Substitutions in a nanobody against a NifB/NifX family protein

The target is a NifB/NifX family molybdenum-iron cluster-binding protein from Desulfobulbus, possibly a single domain of it: MKIAFTVAGTDMSAAIDPRFGRCFGFLIYNLDDDTFAMHENKNREAAHGAGIQSAESLVRSGAQAVITGQCGPKAFQVLRTAGIKIFATTATGVADALTLYRQGRLPEISAPHAQGRGR

The starting nanobody, numbered sequentially rather than by an antibody scheme, is: QVQLQESGGGLVQAGGSLRLSCAASGRTTILNEMGWFRQAPGKEREFVTAISQGGRRTNYADSVKGRFTISRDNAKNTAYLQMNSLKPEDTAVYYCAGGWGNTLTRESEVDYWGQGTQVTVSS

In silico complex, binder last:
């Protein structure tokens, strides 16, 4: 099982990036073997549609869940339609967010956050 | 920001057993890998074993397979090395190692070192 984190860095020492569509990148953690890979988010500079494009990129990654701070309505719809669960975190670091996820302590987002331009 | 402290070293006769502990403190959640290296007198420090944060991956040097077992208790932030069927060639300083990457089989992959504990196996 693979899960994704929105991150502002490249490894387990990285901070969480609370933005979904315009995050720096996605850290894809494989729970089956405790390995990870970081993928820079090329969509973060898009003039429009960053949330949709980032969600489509994440669907292609094979992740079954995403851990992030916020998720706008268009990204939420793409992720939900693809069956990707969305968890919210206020943790500052990826490693802490992973620990909370393993403990079942992260809330699942059941509705999108209100999205202004630039999130 | 991680500190590693080994314990459990000592003198033991060949064929005997020892259990080493490595207590981690500080920002321990970033340790995706914990493990052990050792350095015998006059030799380079060598990989012994490593375990991933979730316990899904364990790795052993060929020289210790079947005799040594690594385990990890994340609630106590501690890794353990059970050493059975000890041989004189296992005599070394054993160093706890930690890393935030995907592997911990080479010194270049180690982000944190302990101070070392002496293990001496007499004939």
């Amino acid at each position: 099982m693979k899960i994704a984190f929105t991150v502002a860095g490249t490894d387990m020492s990285a901070a969480i990036d609370p933005r979904f569509g315009r995050c720096f990148g996605f850290l894809i953690y494989n729970l089956d073997d405790d390995t990870f890979a970081m993928h820079e988010n090329k969509n973060r500079e898009a003039a429009h549609g960053a949330g949709i494009q980032s969600a489509e990129s994440l669907v292609r990654s094979g992740a079954q869940a995403v851990i992030t701070g916020q998720c706008g309505p268009k990204a939420f719809q793409v992720l939900r339609t693809a069956g990707i669960k969305i968890f919210a975190t206020t943790a500052t670091g990826v490693a802490d967010a992973l620990t909370l996820y393993r403990q079942g302590r992260l809330p699942e987002i059941s509705a999108p956050h209100a999205q202004g331009r630039g999130r | 920001q991680v500190q590693l402290q080994e314990s459990g070293g000592g003198l033991v006769q060949a064929g005997g057993s020892l259990r080493l502990s490595c207590a981690a403190s500080g920002r321990t959640t970033i340790l995706n890998e914990m493990g052990w290296f050792r350095q015998a007198p006059g030799k380079e420090r060598e990989f012994v074993t490593a375990i991933s944060q979730g316990g899904r991956r364990t790795n052993y040097a060929d020289s210790v397979k079947g005799r040594f077992t690594i385990s990890r208790d994340n609630a106590k932030n501690t890794a353990y090395l059970q050493m059975n069927s000890l041989k004189p060639e296992d005599t070394a300083v054993y160093y706890c190692a930690g890393g935030w990457g995907n592997t911990l089989t080479r010194e270049s992959e180690v982000d944190y070192w302990g101070q070392g504990t002496q293990v001496t196996v007499s004939s």

The site spans the target's Asp11–Ser13 loop, its Tyr29–Phe36 stretch of strands and acidic loop, and a helix bearing Ala95 and Asp96. The nanobody's CDR1 reaches the helix, CDR2 meets the acidic loop, and CDR3 lies against Ser13 and Phe36. All structures and binding effects here are computed, not measured, and may be mistaken.

1. R56K with N102Y underperforms the starting design in silico. Originally, Arg56 in CDR2 rests on target Asp32–Asp34, and Asn102 in CDR3 hydrogen-bonds to the backbone of target Phe36. Lysine keeps the charge while tyrosine adds bulk, but the variant cannot be placed reliably, and their effects are inseparable.

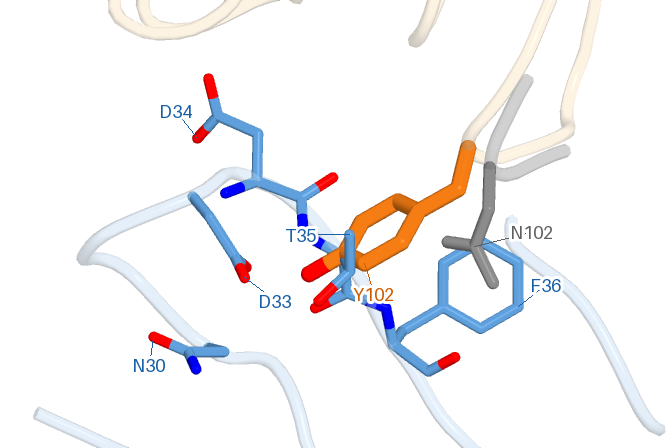
N102Y overlaid on the earlier pose near target Asp34, Thr35 and Phe36, with the old side chain gray, the new one orange and target residues blue. Each close-up shows one of several predicted models, with close polar atoms joined by dashes; a bond that most other predictions lack is treated as absent in the text.

2. G55K with R57K, both in CDR2, is predicted to impair binding. The Gly55 backbone bonds to target Asp34, while Arg57 bonds to the backbone of target Asp33 and Asp34. Lysines might seem suited to an acidic loop, yet no dependable pose emerges, suggesting that added positive charge is not enough.

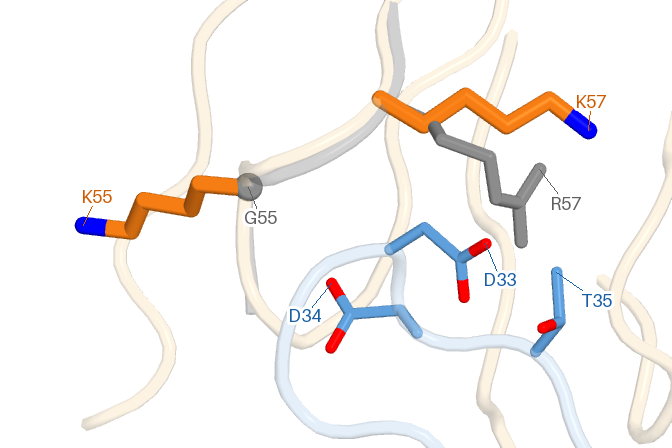
G55K and R57K overlaid on the earlier pose beside target Asp33, Asp34 and Thr35.

3. Combining S52T, R56T and G101P is predicted to destabilize the complex. Ser52 in CDR2 hydrogen-bonds to target Asp34, whereas Gly101 in CDR3 only grazes target Phe36. Threonine adds branching and proline restricts the backbone, but the uncertain model singles out neither.

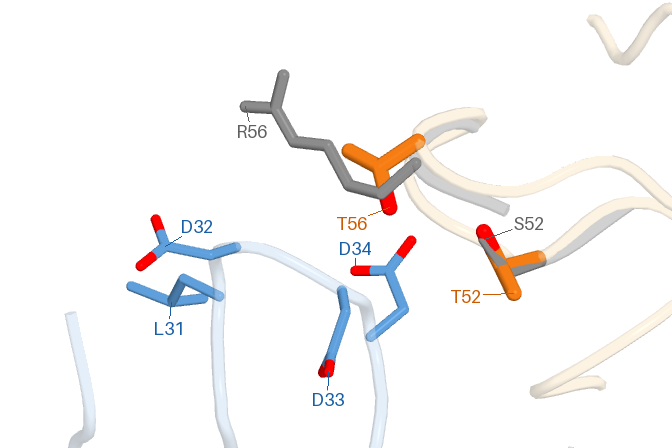
S52T and R56T overlaid on the earlier pose near target Leu31–Asp34.

4. G54E underperforms in silico. Gly54 in CDR2 offers a backbone hydrogen bond to target Asp34, and the variant has no trustworthy pose. Glutamate brings negative charge toward an aspartate, though simply adding a side chain to this turn may be the problem.

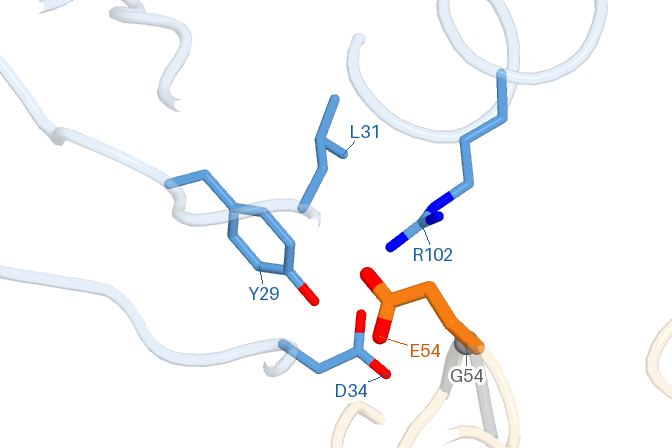
G54E overlaid on the earlier pose among target Tyr29, Leu31, Asp34 and Arg102.

5. With G54L and N102D, the prediction is for impaired binding. Leucine puts uncharged bulk beside target Asp34, and aspartate removes the amide that can donate a hydrogen bond to the target's Phe36 backbone. Either could matter, as the binding geometry is unresolved.

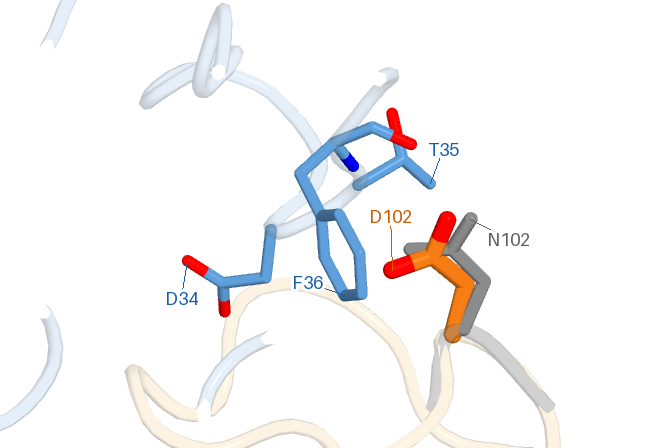
N102D overlaid on the earlier pose near target Asp34, Thr35 and Phe36.

6. S52R is predicted to destabilize the complex. Arginine could in principle pair with target Asp34, but no convincing arrangement appears. The small serine already bonds to that residue at close range, probably leaving little room for a long side chain.

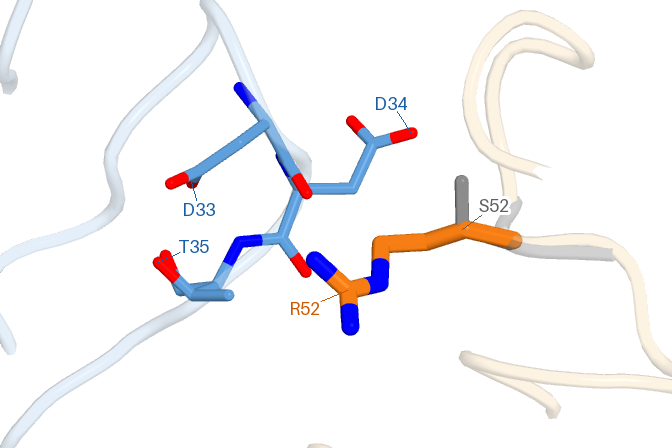
S52R overlaid on the earlier pose beside target Asp33, Asp34 and Thr35.

7. Together, I30L, R56S and N102G underperform in silico. The first reshapes a CDR1 side chain resting on target Ala95, while the others trim side chains touching the target's acidic loop and Phe36. Without a reliable pose, the cause stays open.

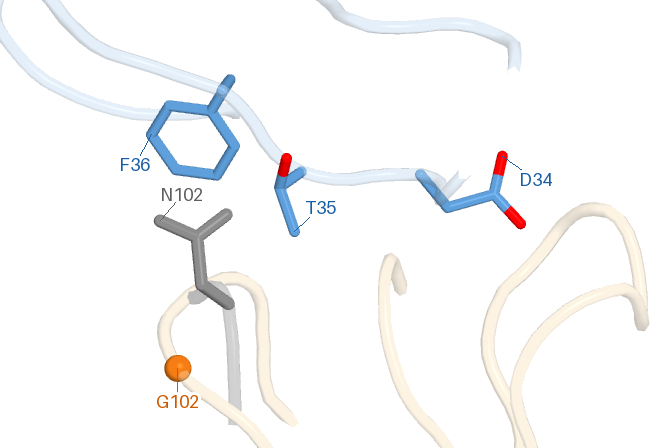
N102G overlaid on the earlier pose near target Asp34, Thr35 and Phe36.

8. R56K alone is predicted to impair binding, so the starting nanobody remains the best design so far. Lysine preserves the charge facing target Asp32–Asp34, yet the variant finds no settled position. Charge alone apparently does not describe what this position needs.

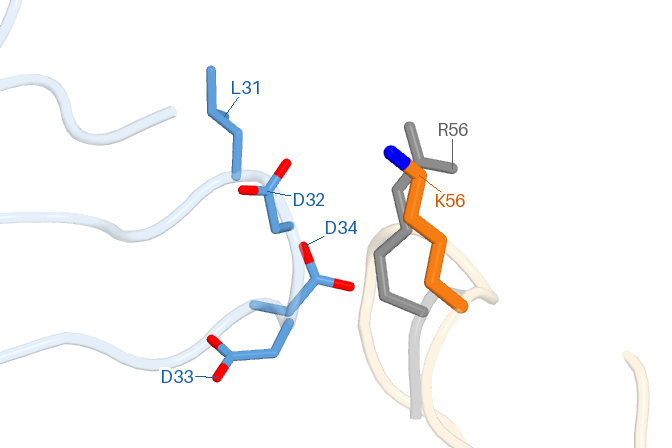
R56K overlaid on the earlier pose against target Leu31–Asp34.

9. N32F, in CDR1, outperforms the start by a wide margin in silico and is carried forward. Asn32 touched target Met12 and hydrogen-bonded to target Tyr29 and the Asp34 backbone, whereas Phe32 makes no persistent contact. Elsewhere, binder Trp100 gains a backbone hydrogen bond with target Met12 and binder Gln53 settles on target Tyr29, while some packing is lost, including binder Ile30 on target Ala95. The benefit may come from reseating the loops.

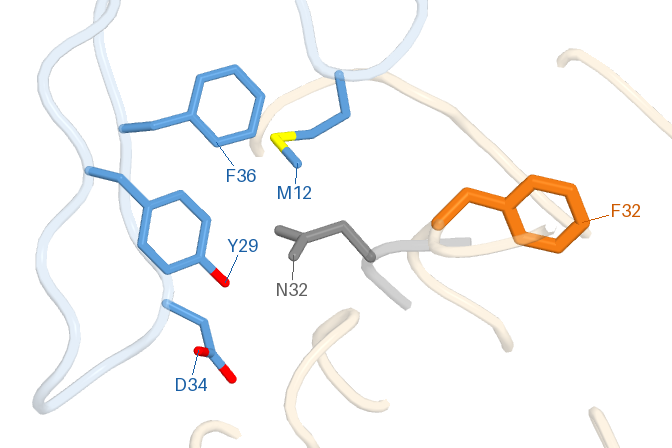
N32F near target Met12, Tyr29, Asp34 and Phe36.

10. S52R with R56M is predicted to destabilize the complex severely. Methionine removes a positive charge now lying near target Arg102, but arginine again replaces the serine bonded to target Asp34. No credible pose results, as with S52R alone, although the pair's effects cannot be separated.

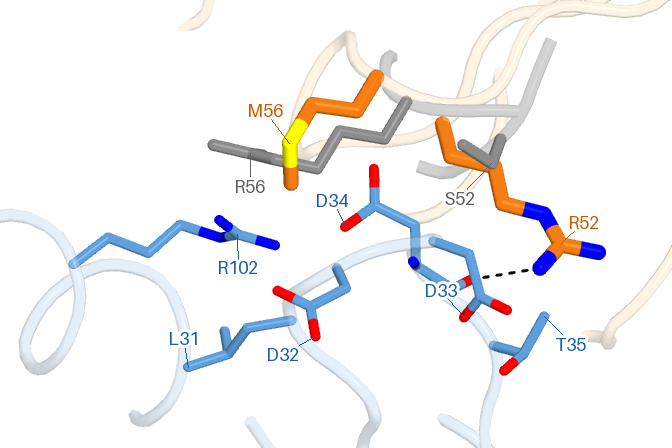
S52R and R56M near target Leu31–Thr35 and Arg102.

11. R56G with G101A falls far below the best design so far in silico. Glycine removes the side chain covering target Asp32–Asp34, and alanine adds a methyl where CDR3 skims target Asp11 and Phe36. Either might disturb a loop's shape, but the model is too uncertain to tell.

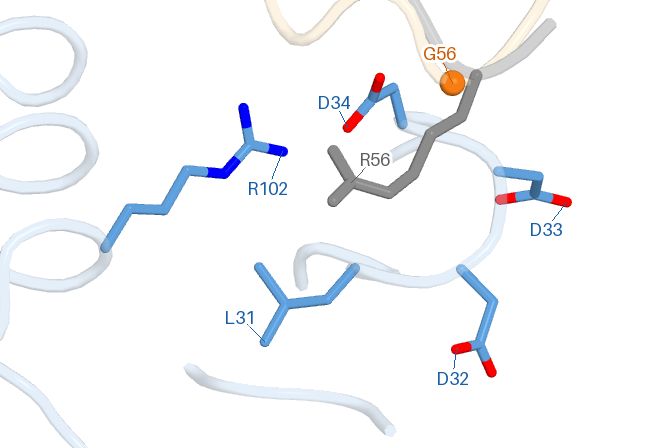
R56G beside target Leu31–Asp34 and Arg102.

12. T29G with R56I is predicted to improve binding, and both substitutions are kept. In CDR1, Gly29 gives up threonine's packing on the helix but bonds to target Asp96 through its backbone. Ile56 retains packing on target Asp32 and Asp34 and the backbone bond to Asp34, while losing contact with target Leu31 and Asp33. Removing the positive charge near target Arg102 may help, though neither substitution is tested alone.

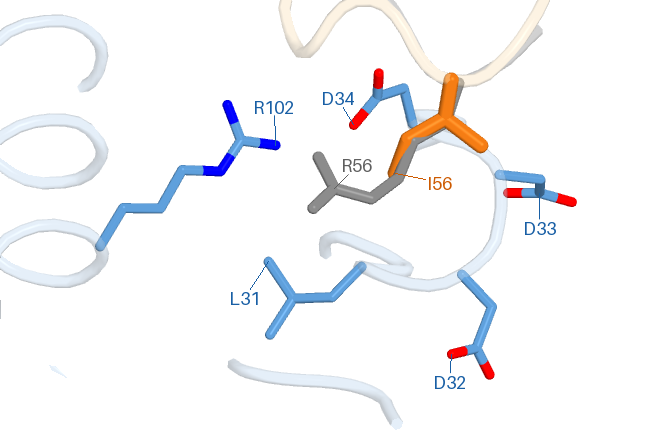
R56I beside target Leu31–Asp34 and Arg102.

13. Q53M with I56A underperforms the best design so far in silico. In CDR2, Met53 nestles against target Met12, Tyr29 and Phe36, which glutamine only brushed, and Ala56 keeps the backbone bond to target Asp34. However, binder Trp100 loses its backbone bond to target Met12, and binder Leu31 leaves target Ala95. The new hydrophobic packing may come at its neighbors' expense.

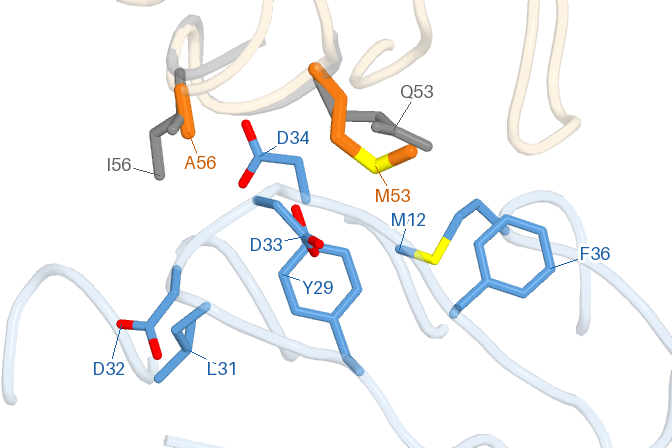
Q53M and I56A near target Met12, Tyr29, Leu31–Asp34 and Phe36.

14. R27N, T28V and S52D together are predicted to impair binding greatly. Arg27 and Thr28 in CDR1 make only glancing contact with target Ser13 and Asp96, respectively. Replacing the hydroxyl bonded to target Asp34 with a like-charged carboxylate is the likelier culprit, but no reliable pose confirms this.

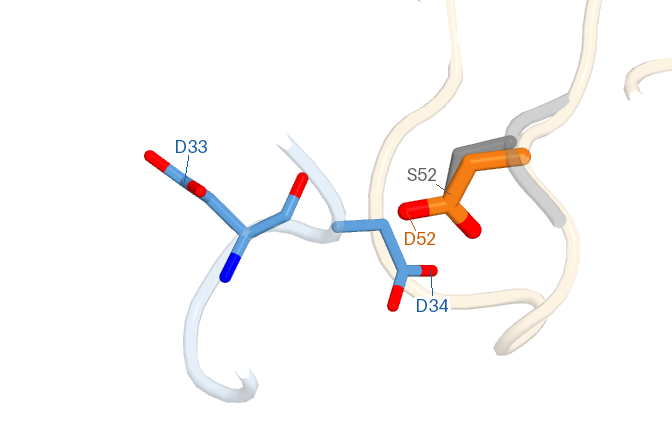
S52D overlaid on the earlier pose beside target Asp33 and Asp34.

15. G29T, E33L and I56A are jointly predicted to stabilize the complex, giving a new best design so far. The restored Thr29 both bonds to and packs on target Asp96, and Ala56 fits against target Asp33 and Asp34. Leu33 in CDR1, like the glutamate before it, has no lasting target contact. Binder Phe32 now rests on target Met12, Tyr29 and Phe36, a patch suited to an aromatic ring, while binder Leu31 leaves the helix. Since I56A also appeared in design 13, it does not guarantee a gain.

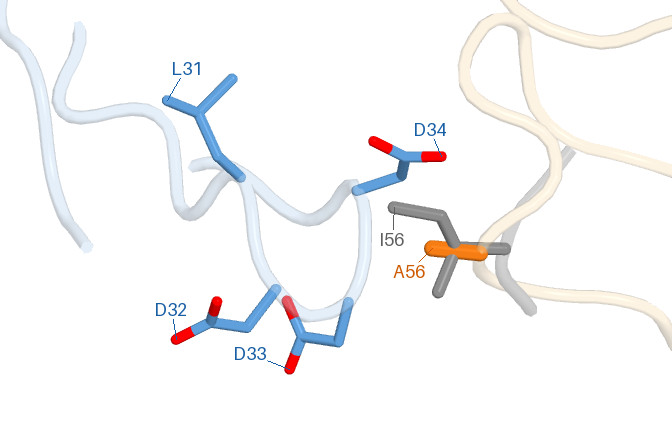
I56A against target Leu31–Asp34.

16. G54K is predicted to destabilize the complex substantially, and no dependable pose is found near target Asp34. Acidic, hydrophobic and basic replacements for Gly54 have now all fared poorly, the hydrophobic one in combination. This suggests a need for glycine's small size or backbone freedom.

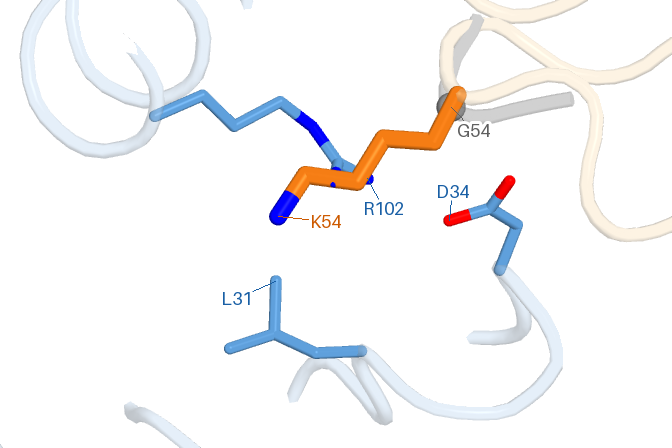
G54K overlaid on the earlier pose near target Leu31, Asp34 and Arg102.

17. T29S underperforms markedly in silico. Serine keeps both the hydrogen bond and the packing with target Asp96, and binder Arg27 even gains a salt bridge there. Across the interface, binder Arg57 loses its hold on the target's Asp33 backbone and Thr35. These shifts do not clearly explain so large a drop, especially as glycine was tolerated here in design 12.

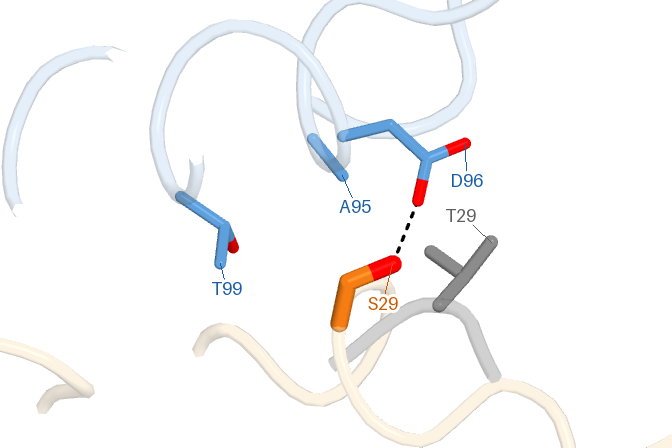
T29S beside target Ala95, Asp96 and Thr99.

18. W100L, in CDR3, is predicted to impair binding sharply. Tryptophan spans target Met12, Ser13 and Ala95 and forms a backbone hydrogen bond with Met12, while leucine retains only the Ser13 contact. Binder Thr29 also stops packing on target Asp96. The broad indole ring probably bridges loop and helix in a way leucine cannot.

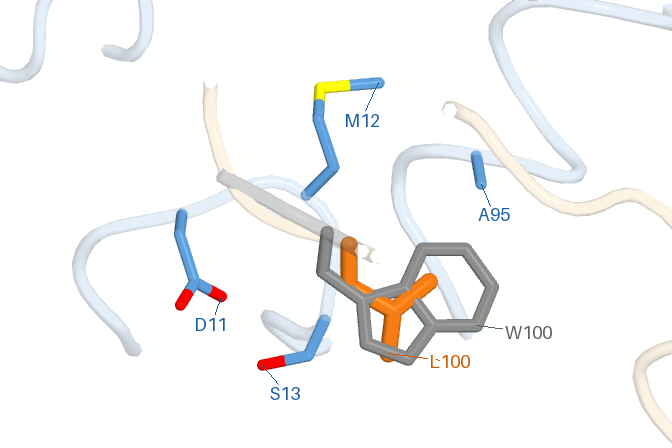
W100L near target Asp11, Met12, Ser13 and Ala95.

Design 15 is the best overall, differing from the start by N32F, E33L and R56A. It far outperforms the start in silico and has a confidently modelled interface: QVQLQESGGGLVQAGGSLRLSCAASGRTTILFLMGWFRQAPGKEREFVTAISQGGARTNYADSVKGRFTISRDNAKNTAYLQMNSLKPEDTAVYYCAGGWGNTLTRESEVDYWGQGTQVTVSS

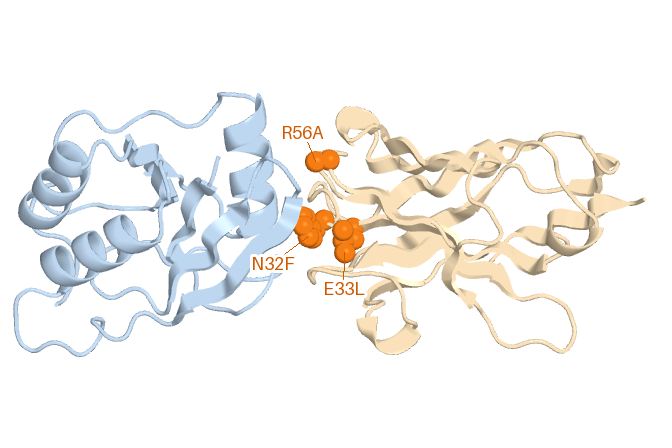
The final complex, with the target pale blue, the binder pale orange and side chains that differ from the start as orange spheres.

The predictions favor a compact CDR2 wrapped around target Asp34, with a small hydroxyl at binder position 52, glycine at 54 and 55, and an uncharged residue such as alanine at 56. They also favor aromatic side chains near target Met12: Phe32 against target Tyr29 and Phe36, and Trp100 reaching target Ala95. Polar contacts complete the modelled interface, joining binder Thr29 to target Asp96, binder Gln53 to target Arg102, and binder Arg57 and Asn102 to the target's backbone. The predictions argue against bulky or charged residues at binder positions 52 and 54, serine at 29, leucine at 100, and adding positive charge merely because the target loop is acidic.